The target is an HPt domain-containing protein from Agaricomycetes incertae sedis, possibly shown as a single domain: MFSQSKKKSPQRVPDMIDEETFNQIVELDEDDTHDFSYGMVKAYFTQARSTFDEMEQAFAAKNLLKLSDLGHFLKGSSAALGITRVQKSCERMQHYGKKWDEEAGSALTEEGAMKKIEPLLGKVKGEYGDAEKWLKGWYVDRGVKDED

The starting design is a 94-residue minibinder: NEEEIKKIKEELEKEARKIFIELTKELRKVLRPMDETVKELEESGAASDEEIKEMKKEIRKIRDAGINAIFDVYREMLLIIEKIIEALEEEAAQ

Predicted starting complex, target first:
């Protein structure tokens, strides 16, 4: 009988969420409300949405340095919660914004960097959407109410 | 060498993570007496339901501000680590 918990996380996806890192955040909760850890997750949602809006503006302005700064910003927040795919895509954004292709080990022109960033921006937004759905589901499965 | 630089990065990231977790624990300690006071007012009936709701909202604002500040500190630690590692890698390449 599974009376101790309502539901498990929707599905284990090791590459999307680093469960060890995320569990460390959940362990900060002092009770079954999960209010504290969910507060951290919701702060991340706000940061991510704002960051994507700024990335779109920076991309339209061809502002590579701003794109790099925004990539670093969201990379750190994603790392804190174990949101691995977003973290990795943001790291690529950070490097492309500095006109560097880490995987190829070579420099990029400004136009080359923009060509790399364009599909990456769409990709990272999709990865975020998947992570947001998983995280919200994790808390819904445990009966956590959204007070916003 | 590269092995030593990799170990230095891992140790610095481990310490940054530890500090991040400890800061969140300290924020929780600050919030706890506020939450306990609101609970006591609610259980005693000394405050209206609307007053309780507003107090809980203000505590959440303090929590959210603290959480955002802690994320800021963590991101700054990671940036400093990146700069240290870049400097070490540049020195090793000479």
């Amino acid at each position: 009988m599974f009376s101790q918990s309502k539901k498990k996380s929707p599905q284990r996806v090791p590459d999307m969420i680093d469960e060890e890192t995320f569990n460390q955040i959940v362990e900060l909760d002092e009770d079954d409300t999960h209010d504290f850890s969910y507060g951290m997750v919701k702060a991340y949602f706000t940061q991510a949405r704002s960051t994507f809006d700024e990335m779109e503006q920076a991309f339209a302005a061809k502002n590579l340095l701003k794109l790099s700064d925004l990539g670093h910003f969201l990379k750190g927040s994603s790392a804190a919660l174990g949101i691995t795919r977003v973290q990795k895509s943001c790291e690529r954004m950070q490097h492309y914004g500095k006109k560097w292709d880490e995987e190829a080990g070579s420099a990029l022109t400004e136009e080359g960097a923009m060509k790399k960033i364009e599909p990456l921006l769409g990709k990272v937004k999709g990865e975020y959407g998947d992570a947001e759905k998983w995280l919200k589901g994790w808390y819904v499965d445990r009966g956590v109410k959204d007070e916003d | 060498n590269e092995e030593e630089i990799k170990k230095i990065k891992e140790e610095l990231e481990k310490e940054a993570r530890k500090i991040f977790i400890e800061l969140t624990k300290e924020l929780r300690k600050v919030l706890r007496p506020m939450d306990e006071t609101v609970k006591e007012l609610e259980e005693s009936g000394a405050a209206s339901d609307e007053e309780i709701k507003e107090m809980k909202k203000e505590i959440r604002k303090i929590r959210d501000a603290g959480i955002n500040a802690i994320f800021d500190v963590y991101r700054e630690m990671l940036l400093i680590i990146e700069k240290i590692i870049e400097a070490l890698e540049e020195e090793a390449a000479q």

The site is mostly helical. The target's L28, F36, M40 and A80 offer a nonpolar surface, with acidic E30 and D35 at one edge and basic K75 and K98 toward the other. The binder meets it with two helices, and every replacement below is in the binder. All structures and binding effects are model predictions, so experiments could tell a different story.

Before E82→Q goes on the order sheet, does it hurt binding?

Result: Yes, predicted binding suffers badly. E82, on the binder's second helix, forms a salt bridge with target K75 and a hydrogen bond with target Q94. Glutamine manages only a hydrogen bond to K75. It has nearly the same shape but no charge, which suggests that this basic patch favors an acid.

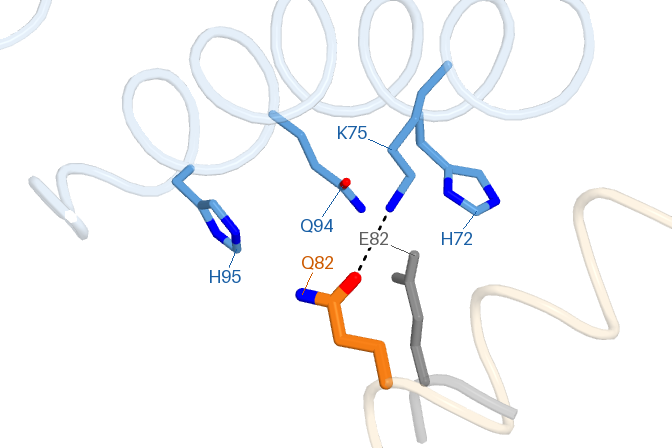
E82→Q beside target H72, K75, Q94 and H95, with the old side chain gray, the new one orange and target residues blue. The close-ups each come from a single predicted structure, whose polar contacts are dashed; a bond that most other predictions lack is treated as absent in the text.

Should we worry that R32→H might wreck binding?

Result: No, the model leaves binding about where it was. On the first helix, arginine's salt bridge to target E30 becomes a hydrogen bond from histidine. A polar contact seems sufficient here, but with no gain, the starting design stays.

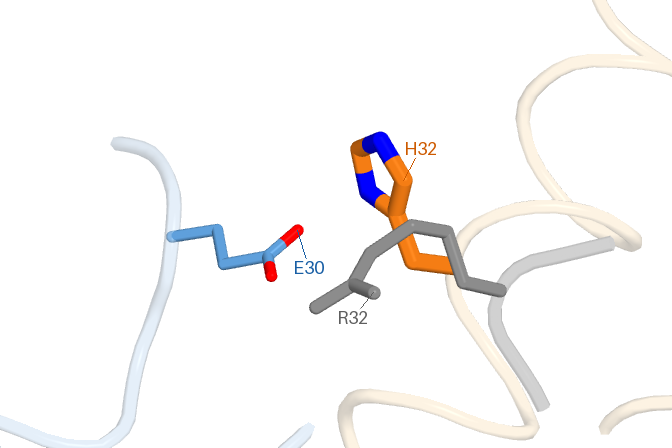
R32→H beside target E30.

How would binding shift if the binder took on T24→A/D35→K?

Result: It is predicted to strengthen. Both positions are on the first helix. T24 rests against target F36 and M40, whereas alanine meets L28 and F36. The binder's D35 has no lasting contact, but lysine there pairs with the target's own D35. Removing a hydroxyl from a nonpolar patch and placing a base near an acid could each help, and their effects cannot be separated. Both are carried forward in the best design so far.

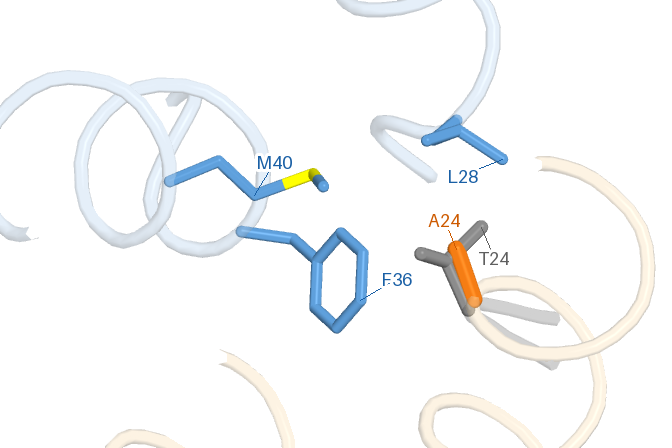
T24→A beside target L28, F36 and M40.

Would E36→R cost the binder any affinity?

Result: No, it is predicted to be essentially neutral. Neither side chain at this first-helix position keeps a contact with the target, which probably explains why reversing the charge matters so little. E36 stays.

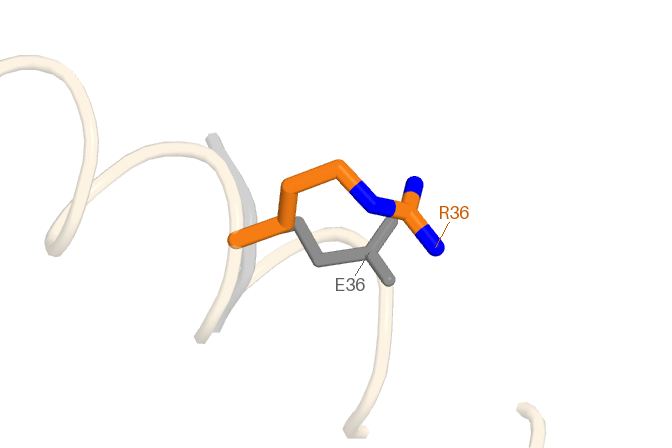
E36→R, with no target residue close enough to be drawn.

Is F20→L a cause for concern?

Result: No, it seems to leave modelled binding alone. F20, on the first helix, lies against target M40 and A80, and the smaller leucine reaches only A80. New contacts from binder Y74 and R75 to target H72, F73 and G76 may compensate. F20 stays.

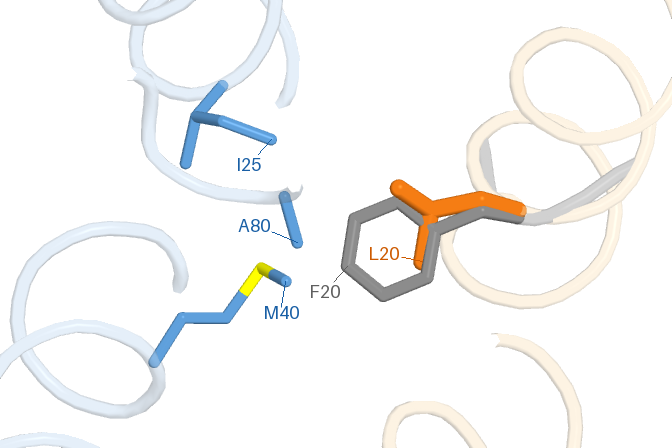
F20→L beside target I25, M40 and A80.

What would R17→S do to binding?

Result: Predicted binding hardly shifts. From the first helix, R17 hydrogen-bonds to target Q24 and the backbone of T21 and A80. Serine loses all of this, while binder F20, I21 and Y74 pick up packing contacts. The arginine's network looks important but appears dispensable. The replacement is not kept.

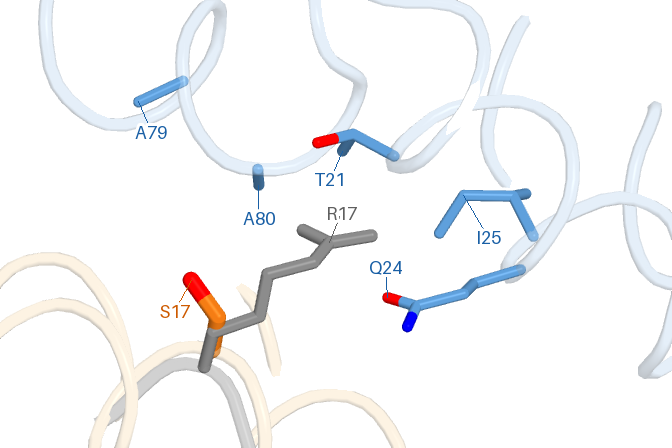
R17→S beside target T21, Q24, I25, A79 and A80.

Before we order R17→L, does it harm binding?

Result: No, this candidate is also predicted to be about neutral. Leucine trades the hydrogen bonds for nonpolar contact with target A80, and binder I21 and Y74 again gain packing. The position accepts quite different chemistries, and R17 remains.

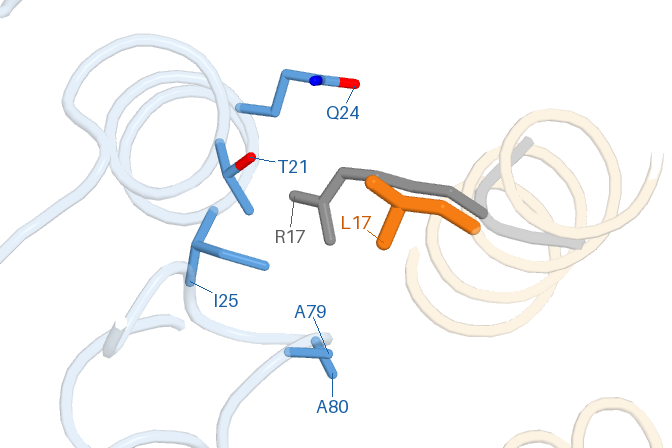
R17→L beside target T21, Q24, I25, A79 and A80.

Might A24→L/I67→M spoil binding?

Result: No, little change is expected. Leucine adds target M40 to alanine's contacts with L28 and F36. On the second helix, methionine adds target F36 to isoleucine's contacts with G39 and M40. Both suit a nonpolar surface, yet the extra packing brings no clear benefit, and neither is kept.

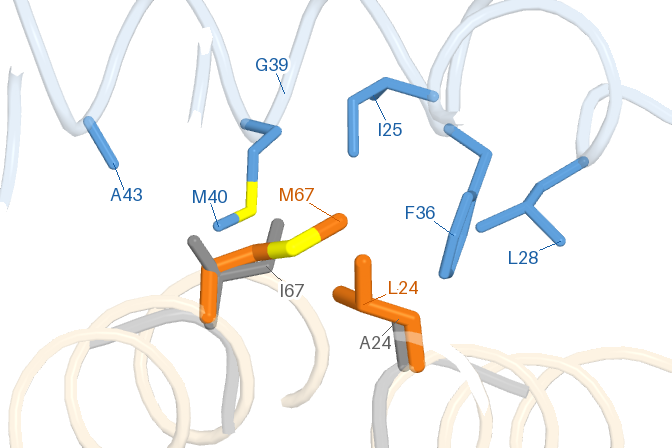
A24→L/I67→M beside target I25, L28, F36, G39, M40 and A43.

How would binding respond to I67→V/R75→L?

Result: It would likely weaken. Valine keeps target M40 but loses G39. Further along the second helix, leucine preserves R75's packing against target F73 and G76 but cannot make its hydrogen bonds to Q47 and S77. Lost polar contact is a plausible cause, though the replacements are not tested separately. Both are dropped.

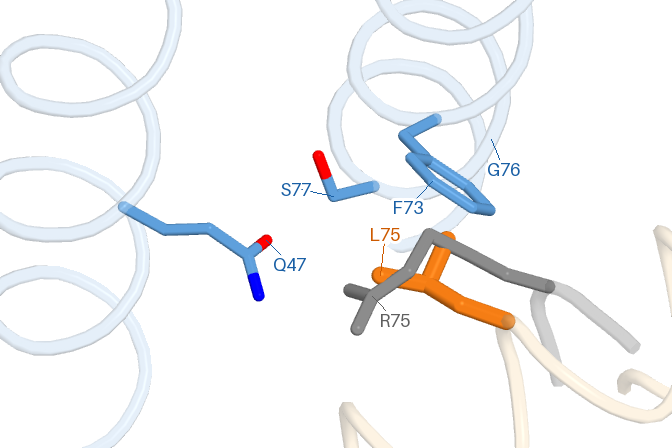
R75→L beside target Q47, F73, G76 and S77.

Does R17→Q/E82→K hurt binding?

Result: Yes, predicted binding suffers. Of R17's hydrogen bonds, glutamine keeps only the one to the backbone of target A80. Lysine at 82 loses target K75 and Q94 and puts a positive charge near target K98. Since position 17 tolerates other replacements, losing the acid is the likelier cause, although the contacts do not explain why the drop is smaller than with E82→Q. Neither is kept.

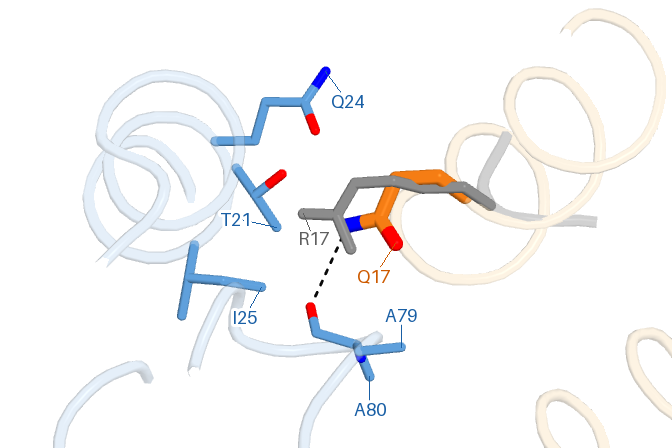
R17→Q beside target T21, Q24, I25, A79 and A80.

Should I67→S make us uneasy?

Result: No, modelled binding stays about the same. Serine still touches target M40, and binder R63 picks up the lost contact with G39. A large nonpolar side chain seems optional here, which points further toward position 75 as the trouble in I67→V/R75→L. I67 stays.

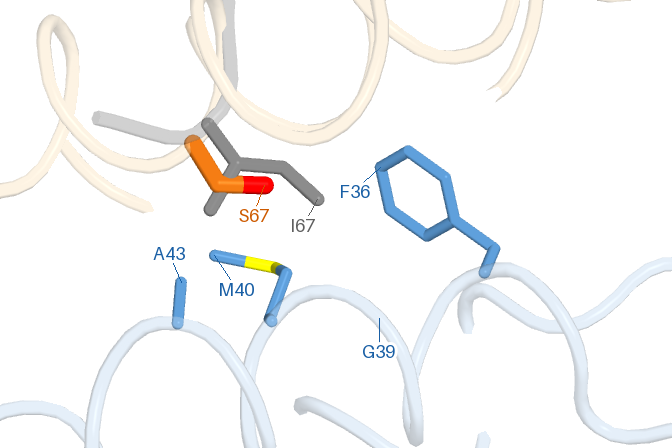
I67→S beside target F36, G39, M40 and A43.

Which way would binding move with R28→K/R75→T?

Result: It is predicted to weaken sharply. On the first helix, lysine keeps R28's hydrogen bond to the backbone of target L28 but loses the salt bridge to E30, despite its positive charge. Threonine at 75 touches target F73 and bonds through its backbone to H72, but gives up Q47 and S77. Either loss could contribute, and both replacements are dropped.

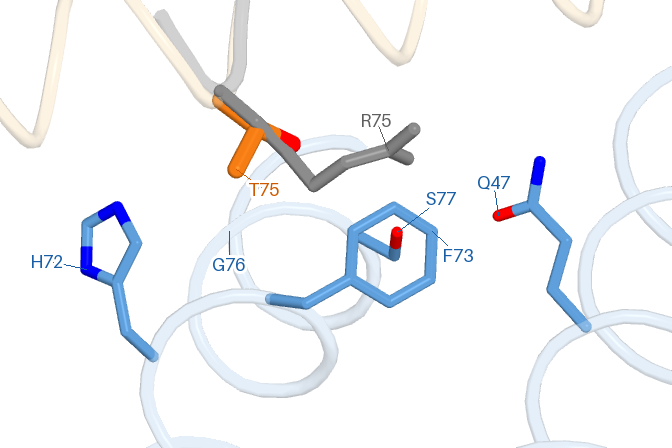
R75→T beside target Q47, H72, F73, G76 and S77.

Before R63→K is ordered, does it set binding back?

Result: No, the prediction is essentially neutral. At this second-helix position, lysine keeps the salt bridge to target D35. It loses arginine's packing on target F36 but also avoids the like charge of target K42, and these effects may cancel. R63 stays.

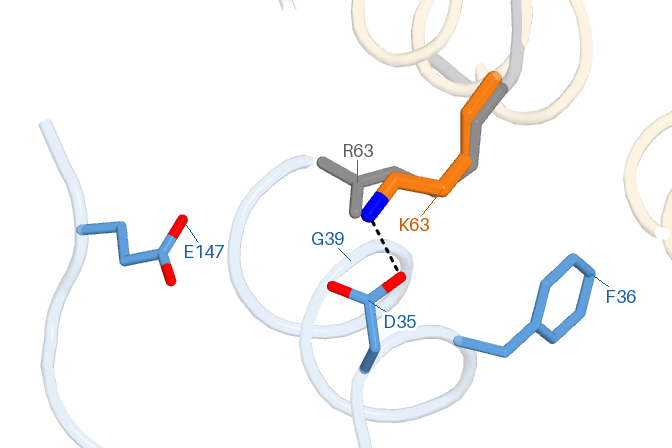
R63→K beside target D35, F36, G39 and E147.

Is there reason to fear F20→R/E82→H?

Result: Yes, binding is predicted to worsen greatly. Arginine at 20 touches target A80 and bonds to its backbone but loses M40, while binder R17 loses its hydrogen bonds. Histidine at 82 has no lasting target contact. The drop fits the other candidates lacking E82, though a charge beside the nonpolar patch may add to it. Neither is kept.

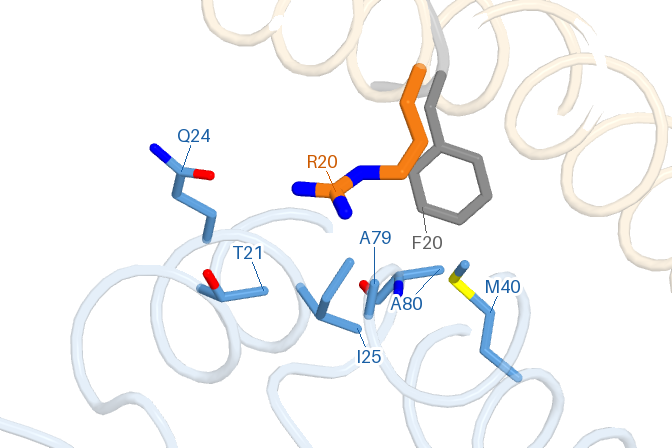
F20→R beside target T21, Q24, I25, M40, A79 and A80.

How would binding change with R28→W?

Result: It would likely weaken. Tryptophan still lies against target E30 and F36, but the salt bridge to E30 and the hydrogen bond to the L28 backbone disappear. Bulk apparently cannot substitute for arginine's polar contacts, and the lysine candidate loses that same salt bridge. R28 stays.

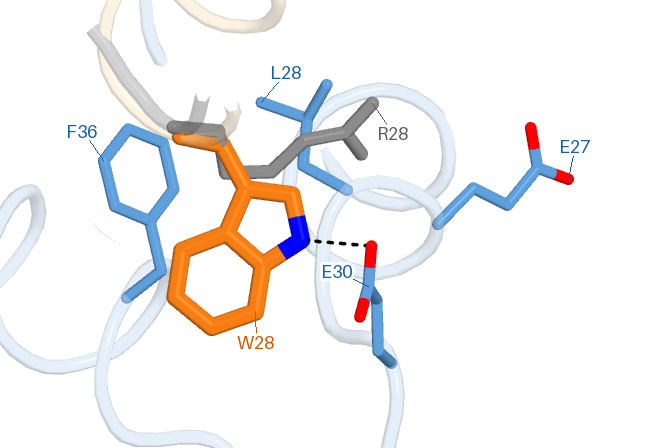
R28→W beside target E27, L28, E30 and F36.

Would ordering R75→H mean giving up affinity?

Result: No, it is predicted to help. Histidine loses target Q47 and G76 but packs against F73 and S77 and keeps the hydrogen bond to S77, which leucine and threonine both lack. A compact ring with a polar nitrogen may suit this spot especially well. The gain comes even though binder E82 loses its salt bridge to target K75 and binder K9 approaches that same lysine; E82 now pairs with target K98. H75 joins the best design so far.

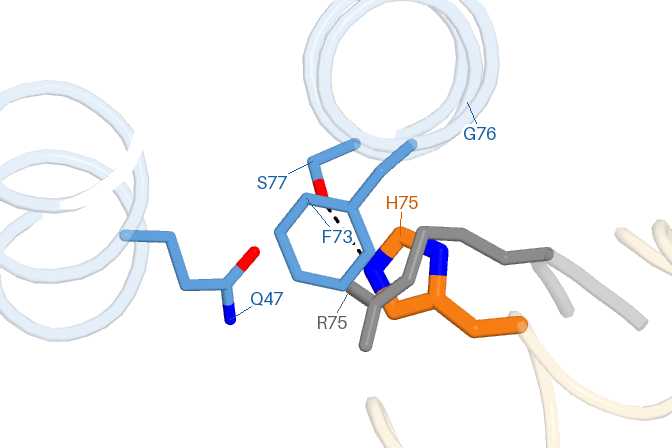
R75→H beside target Q47, F73, G76 and S77.

Should we be wary of A24→Y?

Result: No, predicted binding is about unchanged. Tyrosine keeps alanine's contacts with target L28, F36 and M40, adds I25, and hydrogen-bonds to the backbone of F36 and S37. Meanwhile binder K35 loses its salt bridge to target D35 and binder R60 loses contact with target E147, perhaps offsetting the gains. A24 stays.

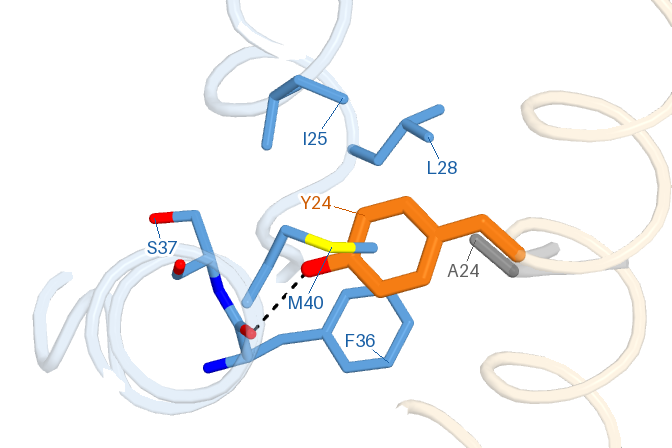
A24→Y beside target I25, L28, F36, S37 and M40.

The best design overall carries T24→A/D35→K/R75→H. It is predicted to bind far better than the start, and its modelled interface is confident.

Its sequence is: NEEEIKKIKEELEKEARKIFIELAKELRKVLRPMKETVKELEESGAASDEEIKEMKKEIRKIRDAGINAIFDVYHEMLLIIEKIIEALEEEAAQ

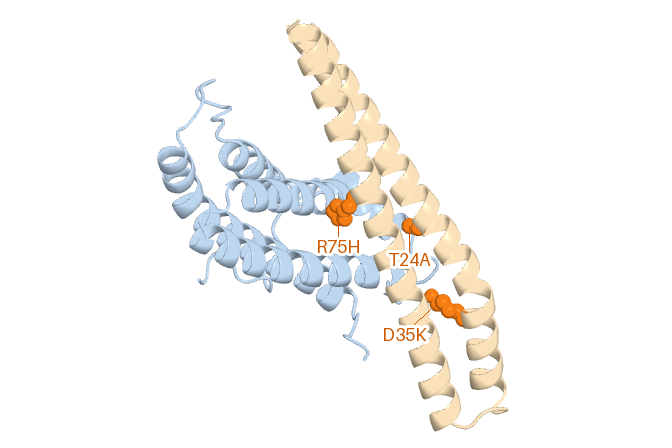
The final complex, with the target pale blue, the binder pale orange and side chains that differ from the start as orange spheres.

The predictions favor polar anchors around a forgiving nonpolar center. Binder position 82 wants glutamate facing target K75, Q94 and K98. Position 28 favors arginine, which reaches target E30 and the L28 backbone. Position 75 does best with histidine, packed against target F73 and hydrogen-bonded to S77. Alanine at 24 and lysine at 35, facing the target's nonpolar patch and acidic edge respectively, are favored as a pair.

Binder positions 20, 24 and 67 cover target L28, F36, M40 and A80 and accept a range of uncharged side chains, with no predicted reward for extra bulk. Positions 17, 32, 36 and 63 also tolerate the single replacements tried. The predictions argue against removing the acid at 82 or giving up arginine's salt bridge at 28. From combined replacements, and so less certainly, they also discourage losing the hydrogen bond to target S77 or placing arginine at binder position 20.